Changing a nanobody's contacts with ribonuclease VapC

The surface this nanobody covered on ribonuclease VapC, from Chloroflexota, was mostly helical, with some adjoining loop, and it mixed charged, polar and hydrophobic side chains. Nothing was tested at the bench: all structures and all effects on binding came from a model.

The target sequence, possibly one domain of the full protein: MKSLLDTDTCVFWLRGSASVRNHLEAVDLESVAVSVVTLAELRYGADCSTCPEDNHQAIDNFVNGITILDTDSEVARSFGEIKARLRKEGKLIEDFDLLIAATAQVHNLCLVTNNVKHFNRIDDLRLENWVTK

The starting nanobody: QVKLEESGGGLVQAGRSLRLSCAASEHTLGVIRMGWFRQAPGKERESVAVISLGRGTTSYADSVKGRFTISRDNAKKTLYLQMNSLKPEDTAVYYCAARTPLRDEWNSWGQGTQVTVSS

In silico complex, binder last:
Amino acid sequence: MKSLLDTDTCVFWLRGSASVRNHLEAVDLESVAVSVVTLAELRYGADCSTCPEDNHQAIDNFVNGITILDTDSEVARSFGEIKARLRKEGKLIEDFDLLIAATAQVHNLCLVTNNVKHFNRIDDLRLENWVTK
Amino acid sequence: QVKLEESGGGLVQAGRSLRLSCAASEHTLGVIRMGWFRQAPGKERESVAVISLGRGTTSYADSVKGRFTISRDNAKKTLYLQMNSLKPEDTAVYYCAARTPLRDEWNSWGQGTQVTVSS
Repeated sequence: MKSLLDTDTCVFWLRGSASVRNHLEAVDLESVAVSVVTLAELRYGADCSTCPEDNHQAIDNFVNGITILDTDSEVARSFGEIKARLRKEGKLIEDFDLLIAATAQVHNLCLVTNNVKHFNRIDDLRLENWVTK
Repeated sequence: QVKLEESGGGLVQAGRSLRLSCAASEHTLGVIRMGWFRQAPGKERESVAVISLGRGTTSYADSVKGRFTISRDNAKKTLYLQMNSLKPEDTAVYYCAARTPLRDEWNSWGQGTQVTVSS
């Protein structure tokens, strides 16, 4: 397992982004994961939409065959360490983003995100952006 | 981004039938709904028929129920509107539209095809 897709990367894929789809097709699907936190955000977005059933189906199709990583005790430990450091440095980001970053660190994954400026605040976090330009 | 191109419009006598086609010139990955809309002169664009691509469910405007049928050929990536028992009130420009996930609005539109129903 090599890559963790954050929520915005998943939304680009769902909406038919060629660059994200090409990257995902070029890798072994077993090497790609999403956090349960990302899945929760996608499910919330579907339930806020005017066609929740269609959106839930699209999410189901997307995550079929992709590893979903839970927020376990090790992720919770990493979350606390990251958040405490960023608070001391005055660089806090939202808790869901911190849980996603902690998941990537615990599993030694590259975090794939279009929001590189947000996640650059976290030292030792490997980042990629699959959205071209 | 899905590109949509309508065809099949024209002049037709009331009581006759016409079939509209909408070709996607690129693959439809990420599209969850497609639909037909129409706009008569001086009126707002209105929904005519909608199909969910994943679930296959359809919905129709009350004014066309029982006369119009929306369908899709997944292999050809083509959306159809079969229009039976046409009335002069069906005269409009007909548009094909598509919608991607987690959006509130239809985000891809064709150029439109004119349907004119003479009495």

Residues are numbered sequentially along each chain, not by an antibody scheme. At the start, the binder's CDR1 and CDR2 loops met the target's R21, C51, E53 and D54, while CDR3 reached L14, R15, G45, A46, T50 and N55. Every substitution was in the binder, and each mutant was built on and compared with the parent, meaning the best design up to that point.

1. L29I, S52G and L102M together gave a poorer predicted binder. In the parent, L29 of CDR1 rested against the target's R21, and S52 of CDR2 hydrogen bonded to the target's D54. L102 of CDR3 lay against target residues G45, A46 and N55, with its backbone bonded to R15 and N55. The mutant could not be placed reliably, so its contacts were unknown. Glycine has no hydroxyl to offer D54, but either of the other substitutions could also have been responsible. The parent was kept.

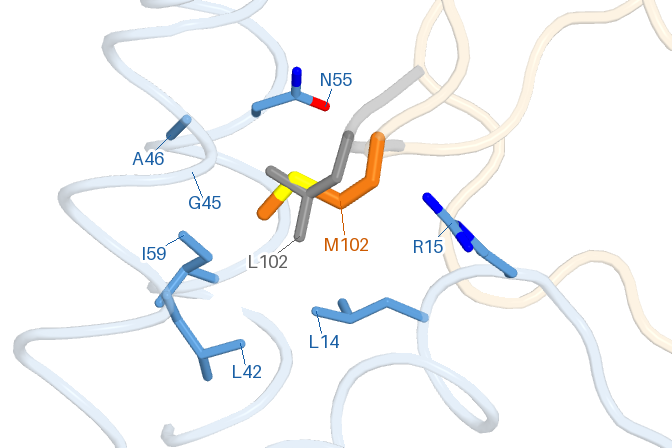
L102M with target residues L14, R15, L42, G45, A46, N55 and I59, showing the old side chain in gray, the new one in orange and the target's residues in blue. Here and below, any dashes link polar atoms that lie close in one sampled model; the text goes by what most predictions agree on, which may be fewer bonds.

2. T100V, in CDR3, was predicted to improve binding. Both the threonine and the valine leaned on the target's R15. The two have nearly the same shape, with a methyl in valine where threonine has a hydroxyl. Arginine has a hydrocarbon stretch below its charged tip, and a fully nonpolar neighbor may have suited that stretch better. This mutant became the parent.

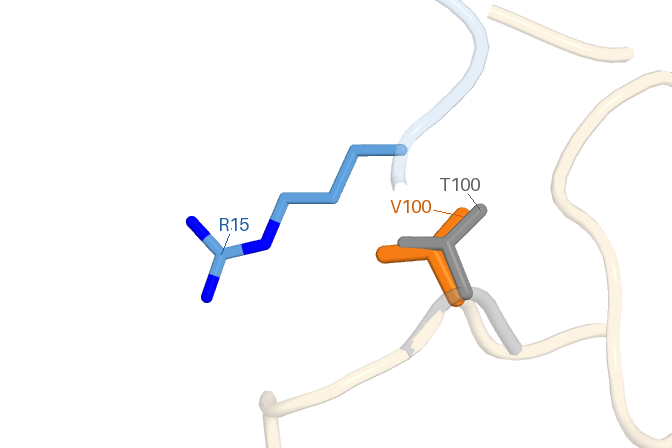
T100V beside the target's R15.

3. With G30D, S52K and P101Q, computed binding went down sharply. G30 of CDR1 had only grazed target residues L14, R15, G16 and R21, and S52 had supplied its hydrogen bond to D54. P101 of CDR3 had sat against the target's L14 and R15, bonding to R15 through its backbone. No trustworthy pose emerged for the mutant. All the replacements were larger and polar, so crowding was plausible, though no single one could be blamed. None was kept.

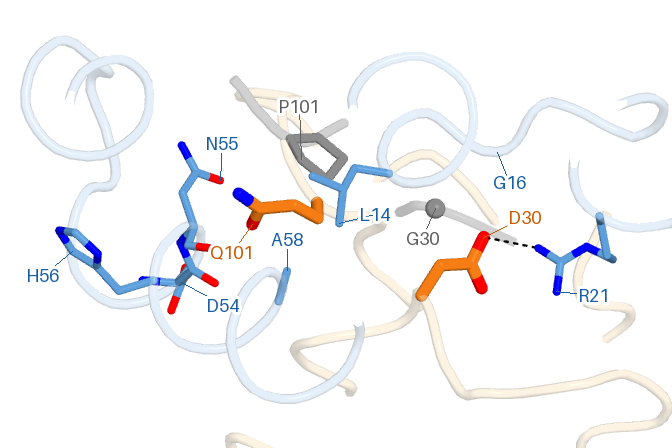
P101Q and G30D with target residues L14, G16, R21, D54, N55, H56 and A58.

4. Pairing L29I with L102Y brought a large predicted loss, and the parent stayed. The leucines had covered the target's R21 and its G45, A46 and N55 patch, respectively, and the model could not settle on a placement without them. Isoleucine branches closer to the backbone than leucine, while tyrosine would bring a ring and a hydroxyl into a largely nonpolar spot. L29I had also been in mutant 1, so the fault could not be pinned on the tyrosine.

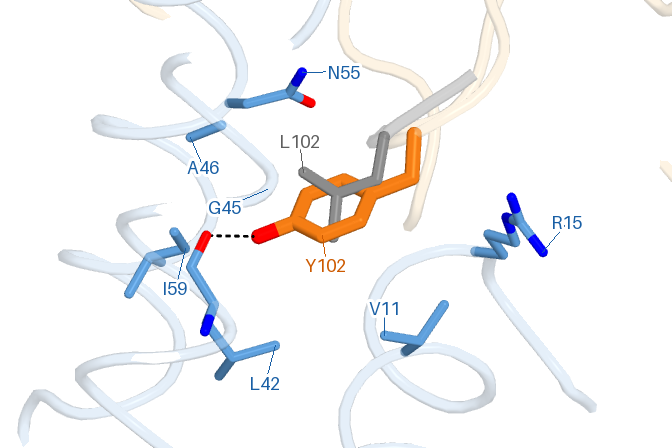
L102Y among target residues V11, R15, L42, G45, A46, N55 and I59.

5. G30A on its own was expected to hurt binding. Where glycine had brushed the target's surface around G16, alanine pressed on R15. Meanwhile the binder's L29 lost its contact with R21, and P101 no longer lay against R15. Even a methyl group seemed enough to displace the neighbors, either through its bulk or by restricting a backbone that glycine had left flexible. Glycine was retained.

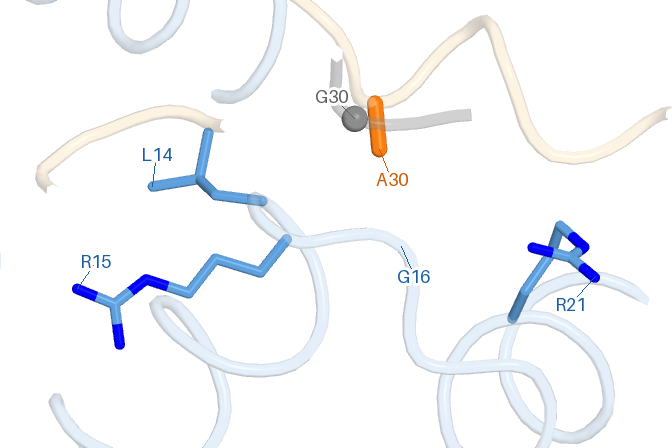
G30A next to target residues L14, R15, G16 and R21.

6. D104T, in CDR3, was a much poorer predicted binder and was dropped. The aspartate had nestled against T50 in a target loop, hydrogen bonding to both its backbone and its side chain. With threonine there, the binder's position became uncertain. A carboxylate can accept hydrogen bonds through both oxygens, and a shorter, neutral side chain probably could not reproduce that hold.

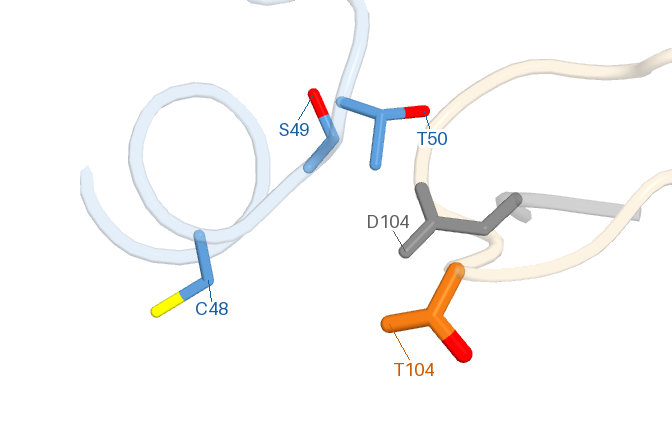
D104T by target residues C48, S49 and T50.

7. The combination of G30Y and P101Y was predicted to impair binding. The parent's glycine and proline had both been near the target's L14 and R15, and the mutant yielded no dependable complex. Large rings in place of such compact residues may have overfilled the space. That would agree with the result for G30A, although P101Y was not tested separately. The parent was unchanged.

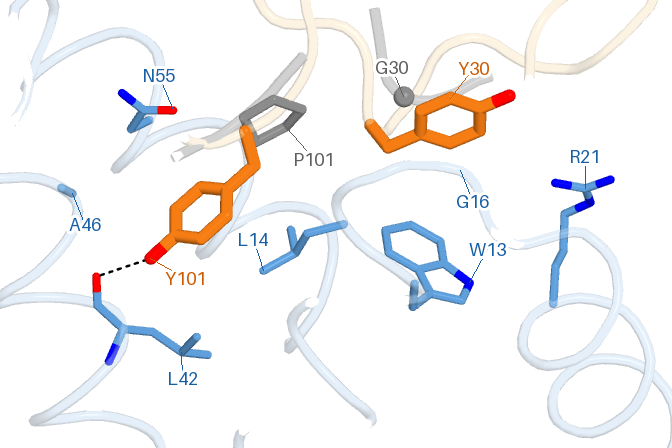
P101Y and G30Y with target residues W13, L14, G16, R21, L42, A46 and N55.

8. For S52R, V100Y and P101S, the result was a steep predicted loss. These replaced the serine bonded to the target's D54 and the valine and proline that lay against its R15. Arginine might look like a good partner for D54, but it is far longer than serine, and a charge pair needs suitable geometry. With no reliable pose and several substitutions at once, the cause stayed open, and the mutant was discarded.

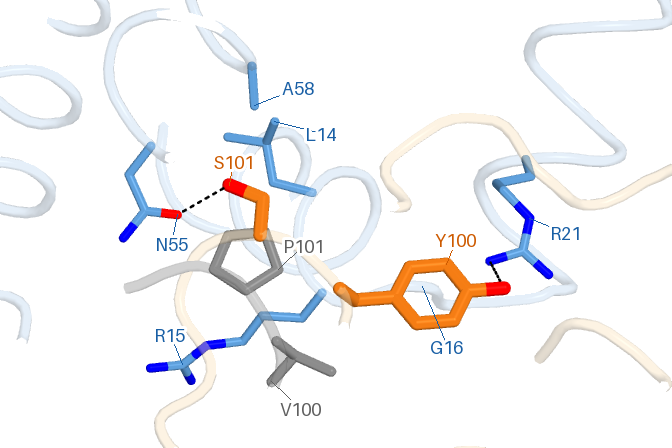
P101S and V100Y with target residues L14, R15, G16, R21, N55 and A58.

9. D104H sent computed binding far down, leaving the parent in place. The aspartate's hydrogen bonds to the target's T50 were again at stake, and the mutant could not be positioned with any certainty. Histidine can form hydrogen bonds, but its ring is bulkier and lacks the negative charge. Being polar was apparently not enough at this position.

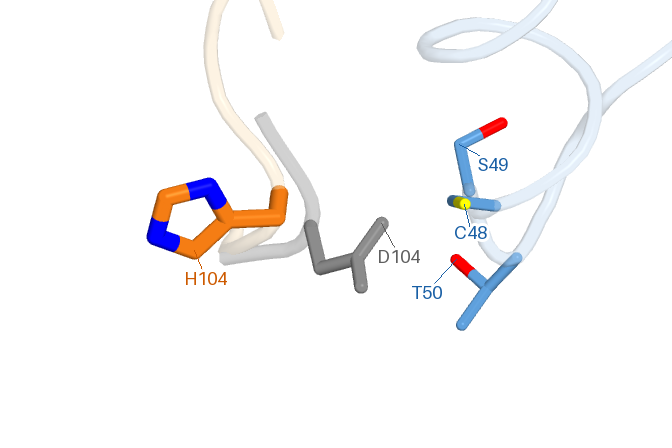
D104H laid onto the parent's pose, with target residues C48, S49 and T50.

10. I32H with D104I was also a far poorer predicted binder. I32 of CDR1 had rested on the target's D54, and D104 had gripped T50. What the replacements touched could not be modelled reliably. An isoleucine side chain cannot hydrogen bond, so the earlier results made D104I a likely cause, while the effect of I32H remained unknown. Neither was carried forward.

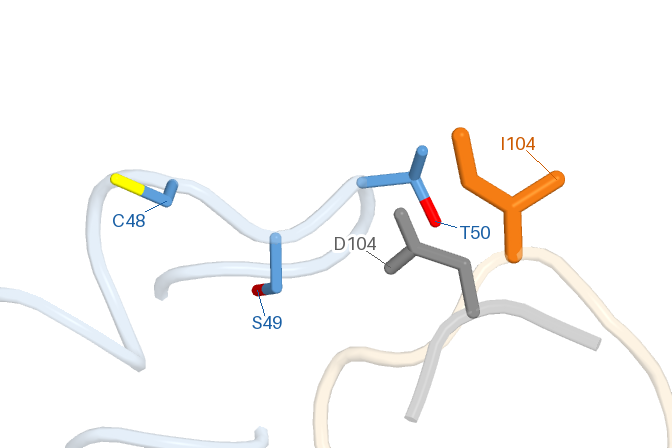
D104I laid onto the parent's pose, with target residues C48, S49 and T50.

11. R99Q, in CDR3, produced a predicted gain. The arginine had hydrogen bonded to the target's T50, whereas the glutamine made only glancing contact with T50 and C51. The salt bridge from the binder's R33 to the target's D54 disappeared too. The contacts therefore did not explain the gain. Removing a positive charge from an arginine-rich binding face may have helped, but that was only a guess. This mutant became the parent.

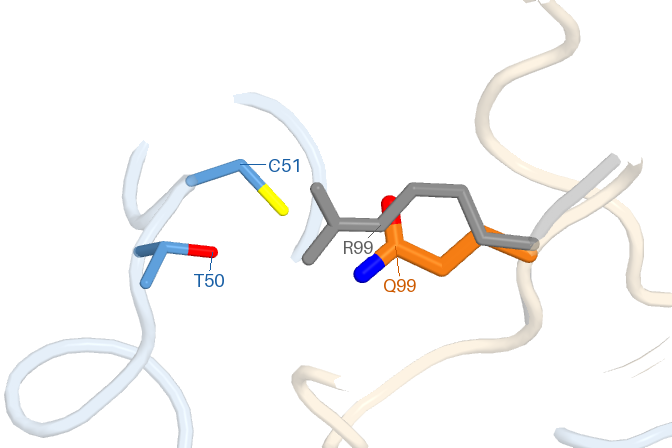
R99Q near the target's T50 and C51.

12. R103W, in CDR3, left predicted binding about the same. The arginine had lain against the target's R15, placing like charges close together. Tryptophan instead lay on the target's G45 and C48, with a backbone-to-backbone hydrogen bond to G45. Elsewhere, the binder's E105 gained a salt bridge to R15, I32 reached N55, and R33 hydrogen bonded to T50. However, R33 came away from the target's D54 and P101 from its A58. The gains and losses seemed to cancel, and the parent kept R103.

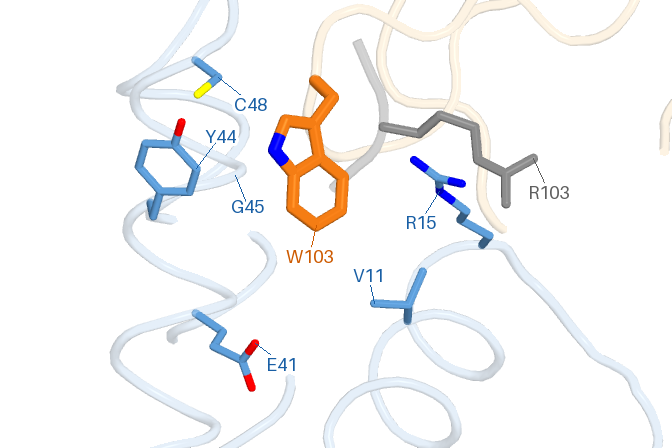
R103W with target residues V11, R15, E41, Y44, G45 and C48, with the old binder laid onto the new pose.

13. L29Y and G54L together made a better predicted binder. Tyrosine kept the leucine's contact with the target's R21, and an aromatic face is generally a good partner for arginine. In CDR2, the binder's G54 had hardly reached the target's Q57, whereas leucine settled against both Q57 and A58. This glycine, unlike G30, appeared to have usable space beside it. Either substitution could have supplied the gain, and both passed into the new parent.

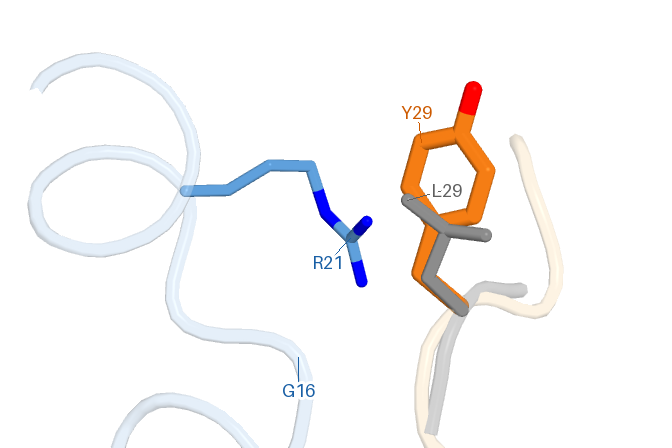
L29Y beside the target's G16 and R21.

14. Computed binding went up with P101A, L102F and W106F, all in CDR3. Phenylalanine at 102 preserved the backbone hydrogen bonds to the target's R15 and N55 and the contacts with G45, A46 and N55. It also reached L14, R15, L42 and I59, apparently filling a hydrophobic pocket more completely. Alanine at 101 still touched the target's L14 but gave up the proline's contacts with R15 and A58. Neither residue at 106 had a lasting contact with the target.

Elsewhere, the binder's Y29 gained contact with the target's A18, and D104 added a bond from its own backbone to T50. F102 was the most tempting explanation, though it was never isolated. The earlier loss with tyrosine might have reflected its hydroxyl or the accompanying L29I. All three substitutions were carried forward.

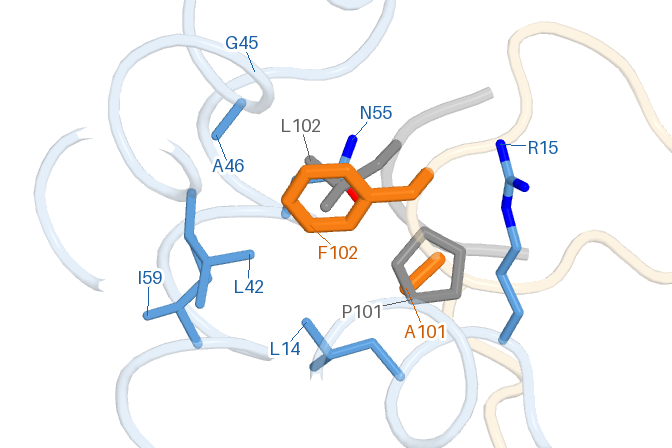
L102F and P101A among target residues L14, R15, L42, G45, A46, N55 and I59.

15. R33P, R103K and D104E were predicted to impair binding severely. R33 of CDR1 had lain against the target's D54, R103 had been near R15, and D104 had held T50. No credible pose was found for the mutant. Proline could have distorted CDR1, lysine kept the positive charge, and glutamate would put its carboxylate one carbon farther out than aspartate. Their effects could not be separated, and the parent stood.

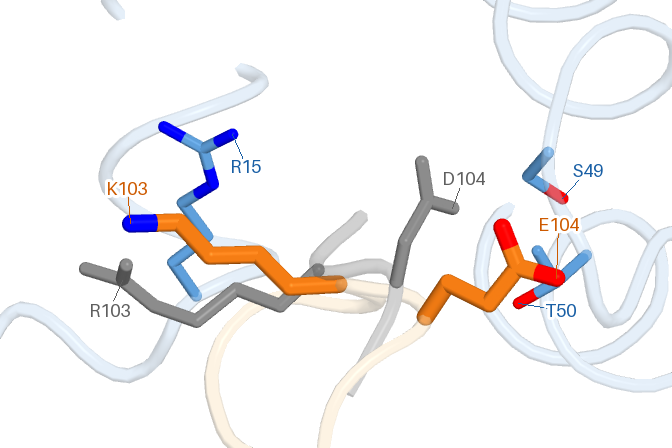
D104E and R103K laid onto the parent's pose, with target residues R15, S49 and T50.

16. D104T, tried again on this later parent, was a predicted loss. This time a pose was obtained. Threonine retained the hydrogen bond from its own backbone to the target's T50, but the aspartate's other bonds and its snug contact with that residue were gone. The drop was milder than in mutant 6, perhaps because the rest of the interface now held the binder in place. Aspartate stayed.

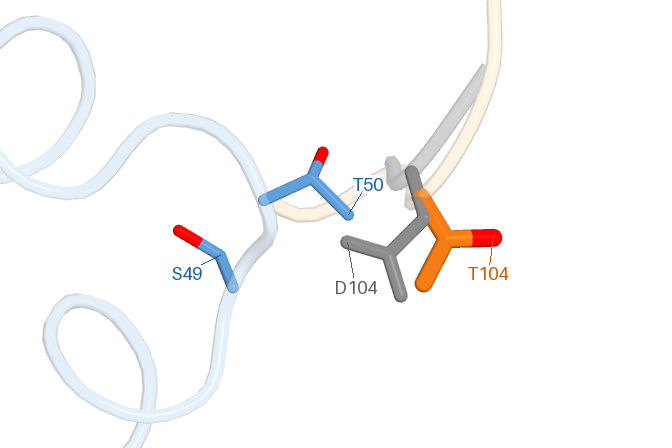
D104T by the target's S49 and T50.

The best design overall was mutant 14, carrying L29Y, G54L, R99Q, T100V, P101A, L102F and W106F. It was a far better predicted binder than the starting nanobody, and its interface was modelled with confidence.

Its sequence: QVKLEESGGGLVQAGRSLRLSCAASEHTYGVIRMGWFRQAPGKERESVAVISLLRGTTSYADSVKGRFTISRDNAKKTLYLQMNSLKPEDTAVYYCAAQVAFRDEFNSWGQGTQVTVSS

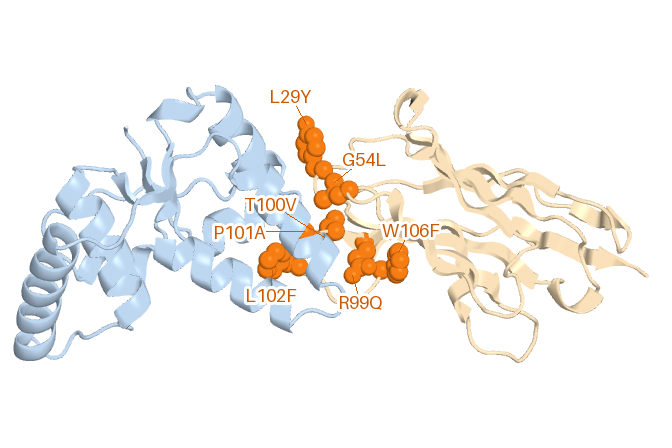
The whole final complex, with the target in pale blue, the binder in pale orange and the side chains that differ from the start as orange spheres.

For this target, the predictions favored a CDR3 with a hydrophobic anchor next to a precise polar one. The binder's F102 occupied the pocket lined by target residues L14, R15, L42, G45, A46, N55 and I59, with its backbone bonded to R15 and N55. Aspartate at binder position 104, holding the target's T50, was the best-supported requirement, since every mutant that replaced it lost predicted binding. Compact nonpolar residues suited binder positions 100 and 101, against the target's R15 and L14. Glutamine was preferred to arginine at 99, while 103 accepted arginine or tryptophan about equally.

Around that core, the favored design had tyrosine at 29 over the target's G16, A18 and R21, and leucine at 54 against its Q57 and A58, though these were only tested together. The binder's I32, R33, S52 and R55 gathered around the target's D54, with S52 providing a hydrogen bond and R55 a salt bridge. The predictions argued most directly against replacing D104 or adding a side chain at G30. Replacing S52, putting isoleucine at 29 or putting a polar or bulky residue at 101 also appeared only in predicted losses, but always alongside other substitutions, so those warnings were less certain.